Designing an antibody Fv against a DUF3606 domain-containing protein

The starting design is an antibody Fv modelled against a DUF3606 domain-containing protein from Sphingobacteriaceae, with loops from both its heavy chain (HC) and light chain (LC) gathered around a helical face. Everything said here about structure and binding is computed, and none of it is measured.

Target: MNNAMLLTKKDQELISMSAEEEVNFWANKWGVTKETVKSAVKFSGSNSVSQVYTYLVKSKKVHLS

Starting design: VH: QVQLVQSGAEVKKPGSSVKVSCKASGGTLSKYAVSWVRQAPGQGLEWMGWIIPAIDLSNYAQKFQGRVIITADESSNTAYMELNSLKSEDTAVYYCAKNNEDFDAEYGDDDYDPDLIWGQGTMVTVSS VL: DIVLTQTPLSLPVSLGDQASISCRSSQSVDDSDGFIDFHWYLQKPGQSPKLLIYKTSNRQSGVPDRFSGSGSGTDFTLKISRVEAEDLGVYFCSQQFGVSRFTFGAGTKLELK

The two are predicted to dock like this:
């Protein structure tokens, strides 16, 4: 199973915040720190992958080219 | 000390809209979550949604999705809540409330201050 | 969607009584890794809610030590060791996700017999 297939199988609607490896995975994927992901969950009021990503883009922690 | 001052009471007819303002003084709303909460007479508190003005990010409780629009104007340091298609059950006091943690704060040992700063409330009466 | 169930909805007391108010959440705070916090508010007539207890058991500044909060998981309790007249009003439990998303219980009216 390649990394792309593993990411797809783990690309869930929600981030499990108690699972350090899930937080690390999304932090690395988005090019931010774990603390930035946790802050995004805190301020967005959601652990939804899509809502956390939207927060990160709008707060300019993640840049679209 | 930050203070939130809301617009005055309103009487509305069913089917109309209301837009309540919430102006801050003594500090900025820009980087903070501003929530809207309502309370029907003799009933409990009902969270409606929030906005972070600096990034124009808002979210709404499912019950209000499609009827509520929460906005902000950074230049006037004012947040707004607009509720459309008013019904008699929308008669309530509407509050704005500001959290006290800047969204730029780094996550870590520094927990947010859970105490909210509340506006004085705006009575909206929906009647024929 | 999180539901908070407060009991009782009305709590008649005499001054000097102990009072105990329960709140049960449909979602466990323990599963939140610190993102879900549980609070208690008091609202007096004509006033906005005031924070009494935050993060389950911490008294807000100016709150007398006769107020205490406890609980974990889904079950939370507010206790008043000796009710005074200034304690009368409506008590709300609240669950907060992060800094922006709130759920409130229906309230418990603490009132004189």
């Amino acid at each position: 199973m390649n990394n792309a297939m593993l990411l797809t199988k783990k690309d869930q609607e929600l981030i499990s915040m108690s699972a350090e490896e899930e937080v690390n995975f999304w932090a690395n994927k988005w090019g931010v720190t774990k603390e930035t992901v946790k802050s995004a969950v805190k301020f967005s009021g959601s652990n939804s992958v899509s809502q956390v990503y939207t927060y990160l883009v709008k707060s300019k922690k993640v840049h679209l080219s | 000390q930050v203070q939130l001052v809301q617009s005055g009471a309103e009487v509305k007819k069913p089917g109309s809209s209301v837009k309540v303002s919430c102006k801050a003084s003594g500090g900025t709303l820009s980087k903070y979550a501003v929530s809207w909460v309502r309370q029907a007479p003799g009933q409990g508190l009902e969270w409606m949604g929030w906005i972070i003005p600096a990034i124009d990010l808002s979210n709404y409780a499912q019950k209000f999705q499609g009827r509520v629009i929460i906005t902000a104007d950074e230049s006037s340091n004012t947040a707004y809540m607009e509720l459309n298609s008013l019904k008699s059950e929308d008669t309530a006091v509407y509050y704005c409330a500001k959290n006290n943690e800047d969204f730029d704060a780094e996550y870590g040992d520094d927990d947010y201050d859970p105490d909210l700063i509340w506006g004085q409330g705006t009575m909206v009466t929906v009647s024929s | 969607d999180i539901v908070l169930t407060q009991t009782p909805l009305s709590l008649p007391v005499s001054l000097g009584d102990q009072a105990s108010i329960s709140c049960r959440s449909s979602q466990s705070v323990d599963d939140s890794d610190g993102f879900i916090d549980f609070h208690w508010y008091l609202q007096k007539p004509g006033q906005s809610p005031k924070l009494l207890i935050y993060k389950t058991s911490n008294r807000q500044s100016g709150v007398p030590d006769r107020f205490s909060g406890s609980g974990s998981g889904t079950d939370f309790t507010l206790k008043i060791s000796r009710v005074e007249a200034e304690d009368l009003g409506v008590y709300f439990c609240s669950q907060q996700f992060g800094v922006s998303r709130f759920t409130f219980g229906a309230g418990t009216k603490l009132e004189l017999k």

Residues are numbered sequentially along each chain, not by an antibody scheme. Those marked HC or LC belong to the binder, and unmarked ones belong to the target.

The site centres on K42 and F43, near the end of a helix. HC E101 forms a salt bridge with K42, HC I52 and HC F103 lie against F43, and HC Y107 stretches along the helix from E35 to K42. CDR-H2 reaches a second helix at Y55, K58 and S59. LC F35 sits among M17, K38, V41 and K42, while CDR-L3 hydrogen-bonds to the backbone of K42, F43 and G45. Each step edits the working design, meaning the best so far, and is compared with it.

1. Do HC L57I and LC F97L loosen the binder's hold on the target? Yes, the predicted hold is far weaker. HC L57, in CDR-H2, rests on Y55 and K58, and LC F97, in CDR-L3, covers V41 and the G45–N47 loop. The variant has no reliable pose, so its contacts are unknown. Both edits stay hydrophobic, which suggests that shape matters: isoleucine branches closer to the backbone, and leucine lacks a flat ring. Either could be responsible, and neither is kept.

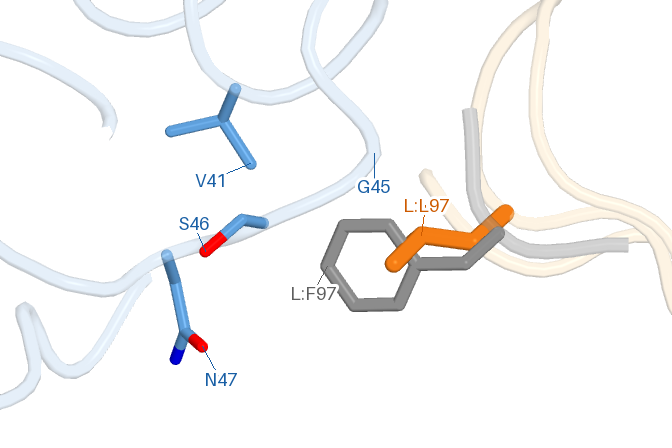
LC F97L beside target V41 and G45–N47, with the old side chain gray, the new one orange and target residues blue. In every panel, a dashed line is a polar contact in that particular model; a bond that most other predictions lack is treated as absent in the text.

2. Would HC I55F, LC F35Y and LC F97W make the binder bind any differently? Yes, far more weakly in the prediction. HC I55 lies against Y55, K58 and S59, while the two light-chain rings flank V41. Every edit adds bulk at an existing contact, and the model cannot place the variant with confidence. Crowding is plausible, though it cannot be traced to one position. The starting design stays.

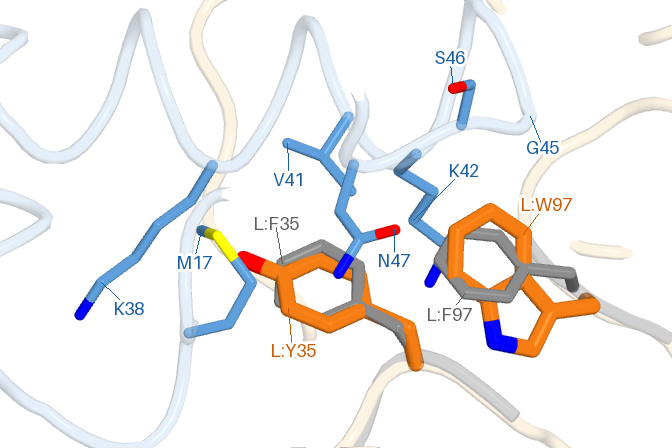
LC F97W and LC F35Y with target M17, K38, V41, K42 and G45–N47.

3. Do HC F103L, HC D104L and LC D33S affect binding? They don't appear to, as predicted binding is about the same. In CDR-H3, HC L103 keeps the contact with F43 and adds a backbone hydrogen bond to Y55, while HC L104 only grazes the target. In CDR-L1, LC S33 stays against M17 and S18 and bonds to the S18 backbone. However, HC E101 leaves F43, and HC Y107 leaves K38 and S39. Gains and losses may cancel, and the edits are not adopted.

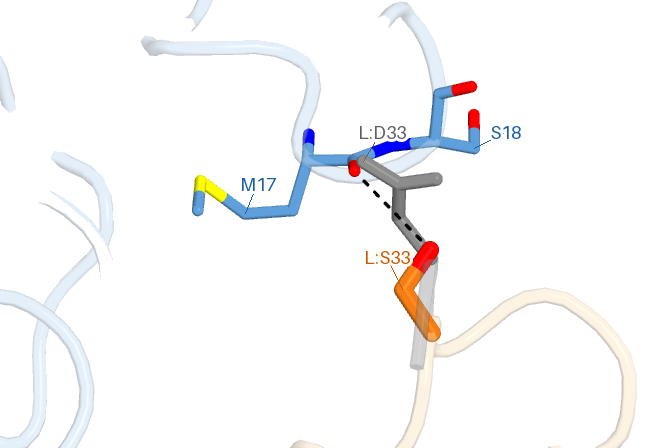
LC D33S beside target M17 and S18.

4. Is the hold reduced by HC F103V and LC F97Q? Yes, it is computed to be weaker. HC V103 still meets F43, but LC Q97 only brushes K42 and G45, giving up the ring's broad coverage. CDR-L1 trades contacts around M17 and S18 for N47, and the HC E101 salt bridge disappears. A flexible, polar glutamine is probably a poor replacement for the ring, although valine may share the blame. Both edits are dropped.

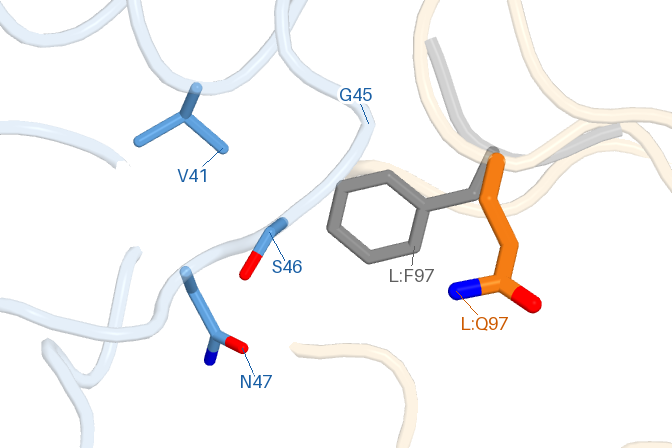
LC F97Q with target V41, G45, S46 and N47.

5. Would HC F103R change how the binder binds? Yes, it is predicted to bind far more weakly. The phenylalanine leans on F43, whereas the arginine variant finds no dependable pose. This edit stands alone, so the loss belongs to it. A long, positively charged side chain likely suits neither the hydrophobic F43 nor the lysines around the site. It is discarded.

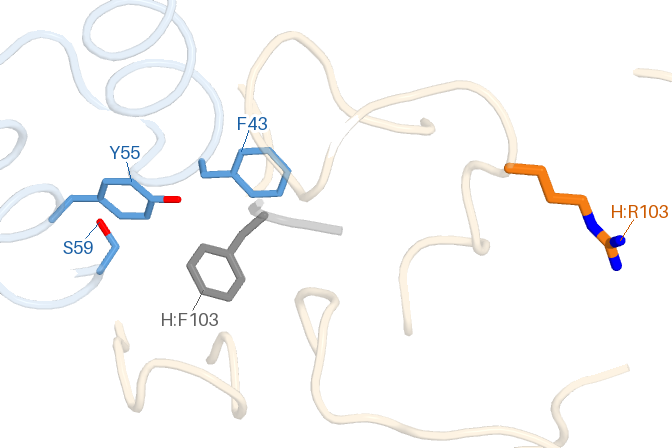
HC F103R laid onto the earlier design's pose, with target F43, Y55 and S59.

6. Do HC F103I, HC A105V and LC G34T have an effect on binding? They seem to: predicted binding improves. HC I103 keeps the F43 contact without a ring. HC V105 skims F43 as well as the S39 that alanine reached, and LC T34 comes lightly against M17, where glycine had no steady partner. HC Y107 loses its packing on K42, and LC D33 its packing on S18. These beta-branched residues may steady their loops, but the contacts do not explain the gain or single out an edit. All three enter the working design.

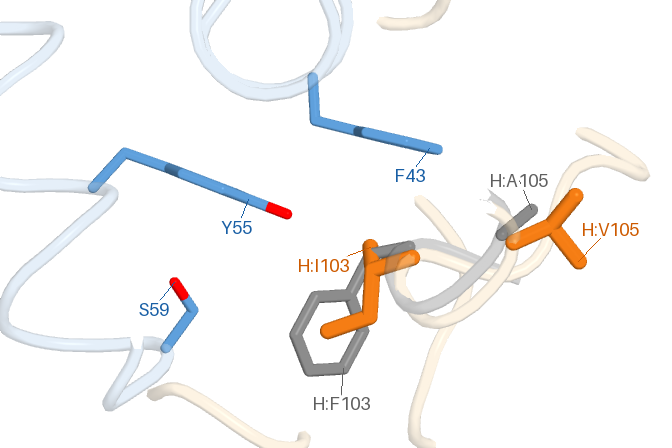
HC F103I and HC A105V near target F43, Y55 and S59.

7. Do HC I103V and LC G98A weaken the hold? Yes, the modelled hold falls sharply. The shorter HC V103 still touches F43. In CDR-L3, LC A98 presses on K42 and G45, where glycine only grazed K42. Meanwhile LC F97 loses V41 and HC Y107 loses K38. The added methyl may displace its neighbours, though the valine could also contribute. Neither edit is retained.

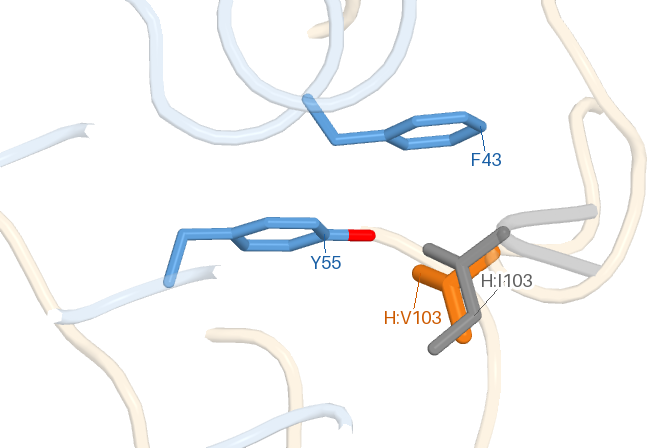
HC I103V beside target F43 and Y55.

8. Would LC S32N and LC G98A leave binding any different? Yes, it is expected to be much weaker. LC N32 loses the serine's faint contact with M17 and S18, and LC A98 just reaches K42 and G45. CDR-H3 gains contacts, including a salt bridge from HC D109 to K38, but HC W50 comes off S44. Once again LC F97 loses V41 and HC Y107 loses K38. The same losses with different companion edits suggest that LC position 98 needs glycine's small size or backbone freedom. The working design is unchanged.

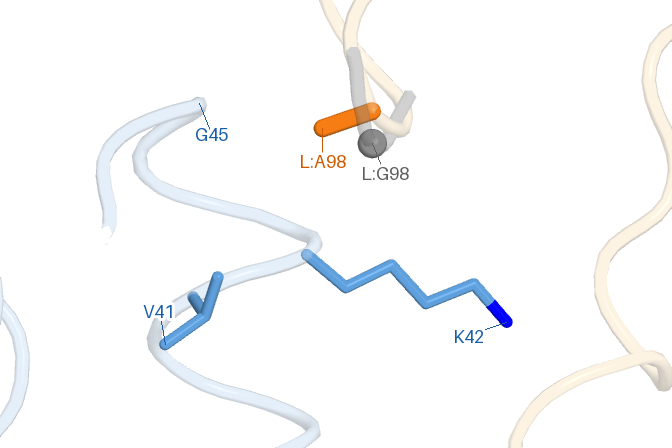
LC G98A with target V41, K42 and G45.

9. Is binding affected by HC Y107T, LC D31G and LC S100H? It seems so: predicted binding weakens greatly. HC Y107 covers E35, K38 and S39 and makes a backbone hydrogen bond to S39, while threonine holds no steady contact. Neither does LC position 31, before or after. LC H100 packs against F43 and bonds to its backbone, yet HC E101 loses both F43 and its salt bridge to K42. Losing the tyrosine's reach and that charge pair probably outweighs the histidine's gains. The edits are set aside.

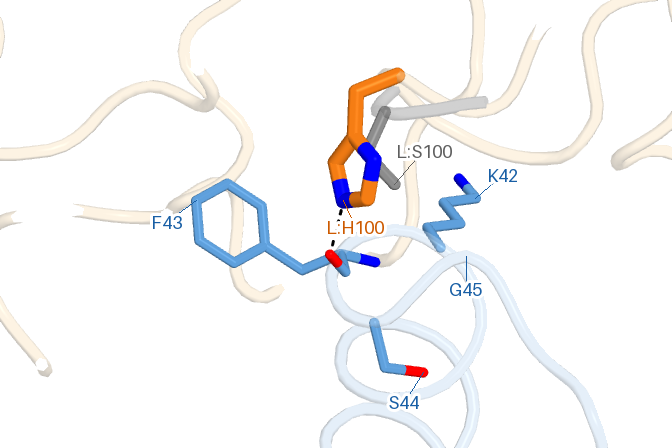
LC S100H beside target K42, F43, S44 and G45.

10. Do HC L57Q, HC V105H and LC V99M reduce the hold? Yes, by a wide margin in the prediction. HC Q57 keeps Y55 but loses K58, HC H105 settles against F43, and LC M99 preserves the valine's contacts, including its backbone bond with K42. HC Y107 regains K42, but HC E101 again parts from K42 and F43. As in step 9, a new histidine at F43 may crowd out the glutamate, though no variant tests this alone. None of the edits is kept.

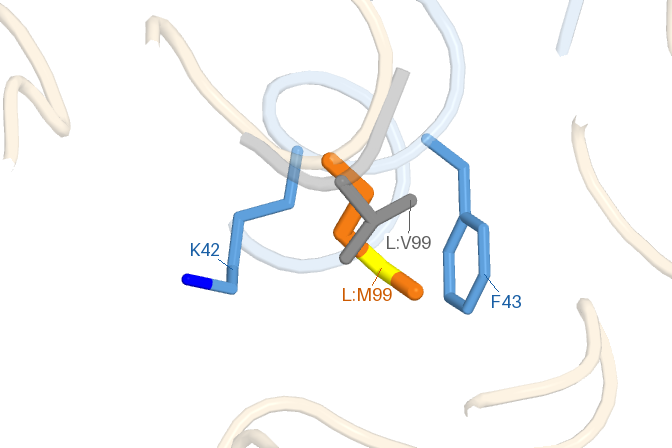
LC V99M with target K42 and F43.

11. Would HC A33V and LC F35W make a difference to binding? Yes, it is computed to be stronger. In CDR-H1, HC V33 just reaches F43, where alanine made no steady contact. LC W35 rests on M17 and K38, though here without the phenylalanine's contacts to V41 and K42. HC I52 gains Y55, and LC D33 gains a backbone hydrogen bond to N47. The broad indole may suit the methionine and the lysine's hydrocarbon stem, but the credit cannot be divided. Both edits join the working design.

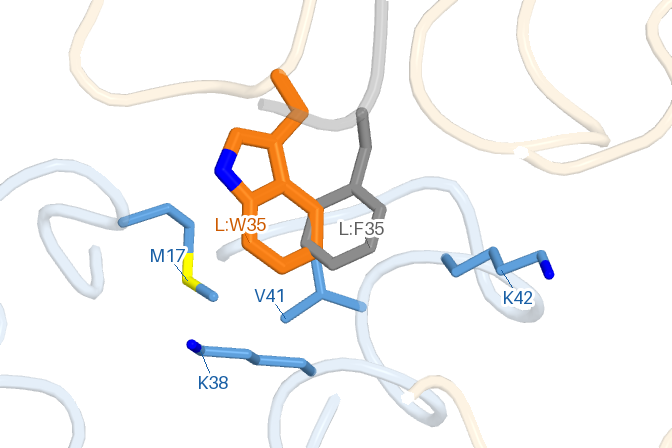
LC F35W among target M17, K38, V41 and K42.

12. Does LC D33L affect binding? It doesn't appear to, with the prediction about level. The aspartate touches and hydrogen-bonds to S16 and has the backbone bond to N47. Leucine keeps no steady contact, while HC G108 gains a backbone bond to K42. The aspartate's polar contacts at this edge therefore seem dispensable, or easily offset. With nothing gained, LC D33 stays.

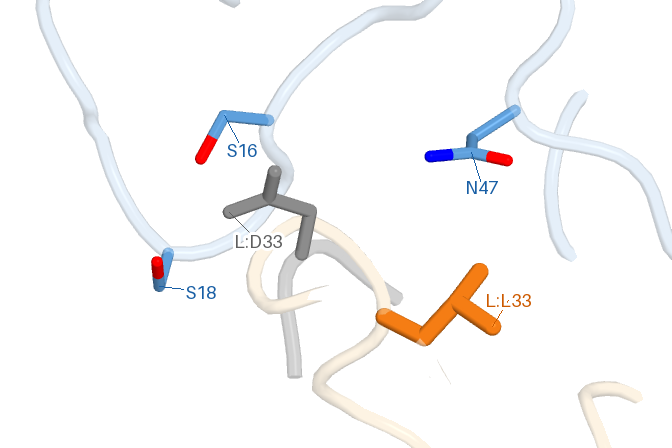
LC D33L near target S16, S18 and N47.

13. Do HC D56E, HC I103Q and HC Y107G lessen the hold? Yes, the predicted hold is reduced. HC E56 loses the backbone hydrogen bond to K58. HC Q103 stays on F43 and adds a hydrogen bond to Y55. HC G107 only skims S39 and K42, where tyrosine bonded to the first and packed on the second, and LC D33 loses its bond to N47. This fits step 9 in suggesting that the tyrosine matters, although neither step isolates it. All three edits are left behind.

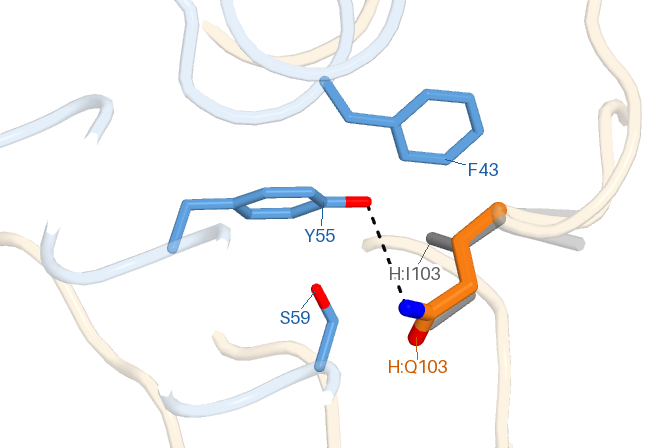
HC I103Q with target F43, Y55 and S59.

14. Would HC G108N alter how the binder binds? Yes, it is predicted to bind more strongly. The glycine grazes E35, and the asparagine has no steady target contact. Next door, HC Y107 gains packing on E35, while HC E106 loses a hydrogen bond to T36. The benefit belongs to this edit but looks indirect, perhaps because a less flexible CDR-H3 positions the tyrosine better. It is carried forward.

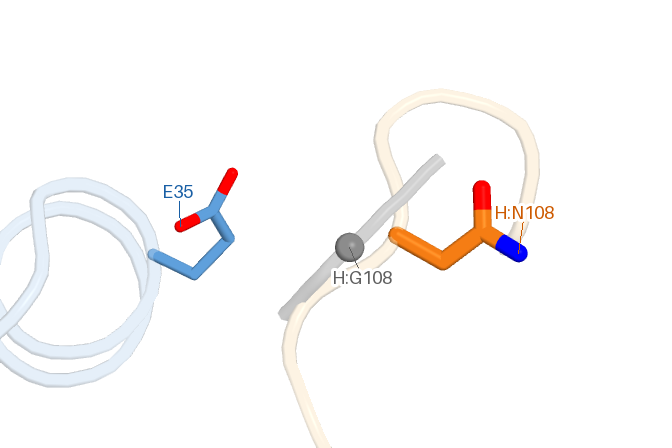
HC G108N near target E35.

15. Do HC D102Y and HC D109F have an effect on binding? They seem to: modelled binding weakens greatly. HC Y102 only brushes F43, as the aspartate did. HC F109 gives up the salt bridge to K38 and finds no steady contact in return, and HC Y107 slips off E35. Removing two negative charges beside a lysine-rich face is a likely cause, with the broken bridge the clearest loss. Neither edit is adopted.

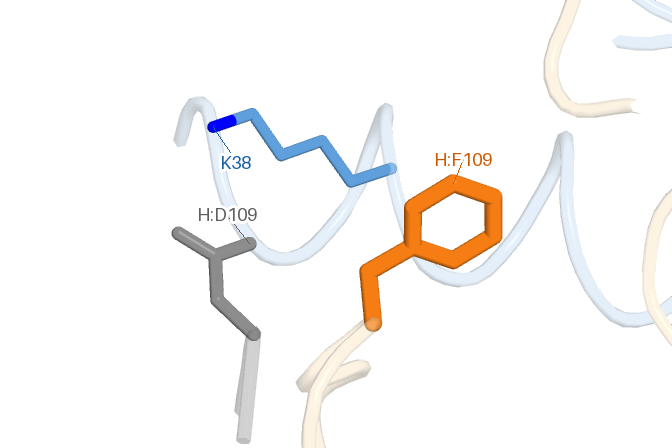
HC D109F beside target K38.

The best design overall comes from step 14. It carries HC A33V, HC F103I, HC A105V, HC G108N, LC G34T and LC F35W, and is predicted to bind far better than the start. In its confidently modelled interface, LC W35 reaches V41 and K42 as well as M17 and K38, and LC S32 hydrogen-bonds to S18.

Final design: VH: QVQLVQSGAEVKKPGSSVKVSCKASGGTLSKYVVSWVRQAPGQGLEWMGWIIPAIDLSNYAQKFQGRVIITADESSNTAYMELNSLKSEDTAVYYCAKNNEDIDVEYNDDDYDPDLIWGQGTMVTVSS VL: DIVLTQTPLSLPVSLGDQASISCRSSQSVDDSDTWIDFHWYLQKPGQSPKLLIYKTSNRQSGVPDRFSGSGSGTDFTLKISRVEAEDLGVYFCSQQFGVSRFTFGAGTKLELK

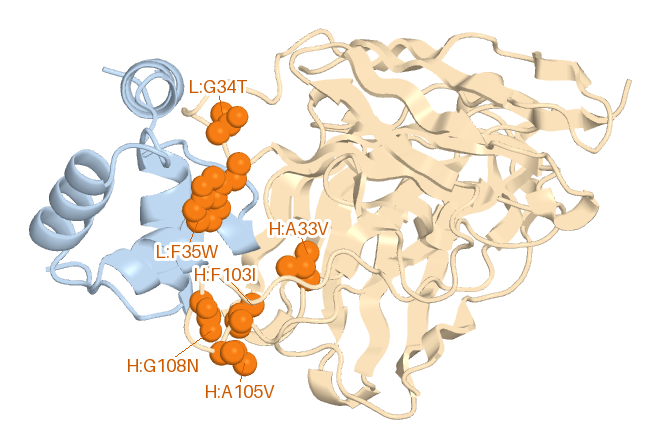
The whole final complex, with the target pale blue, the binder pale orange and side chains that differ from the start as orange spheres.

The predictions favor a binder that surrounds F43 with hydrophobic side chains, such as HC I52, HC I103 and LC V99, and meets K42 and K38 with the acidic HC E101 and HC D109. They favor aromatic rings on the broader surfaces: HC Y107 along the helix, LC W35 between M17 and K38, and LC F97 over V41 and the G45–N47 loop. The best design also keeps aliphatic HC I55 and HC L57 against Y55 and K58, CDR-L3's hydrogen bonds to the target backbone, and HC N108, which seems to help without a steady contact of its own.

The clearest thing to avoid is arginine at HC position 103. On the evidence of combined edits, the predictions also discourage replacing LC G98 or LC F97, shrinking HC Y107, removing CDR-H3's acidic residues, and adding histidine beside F43.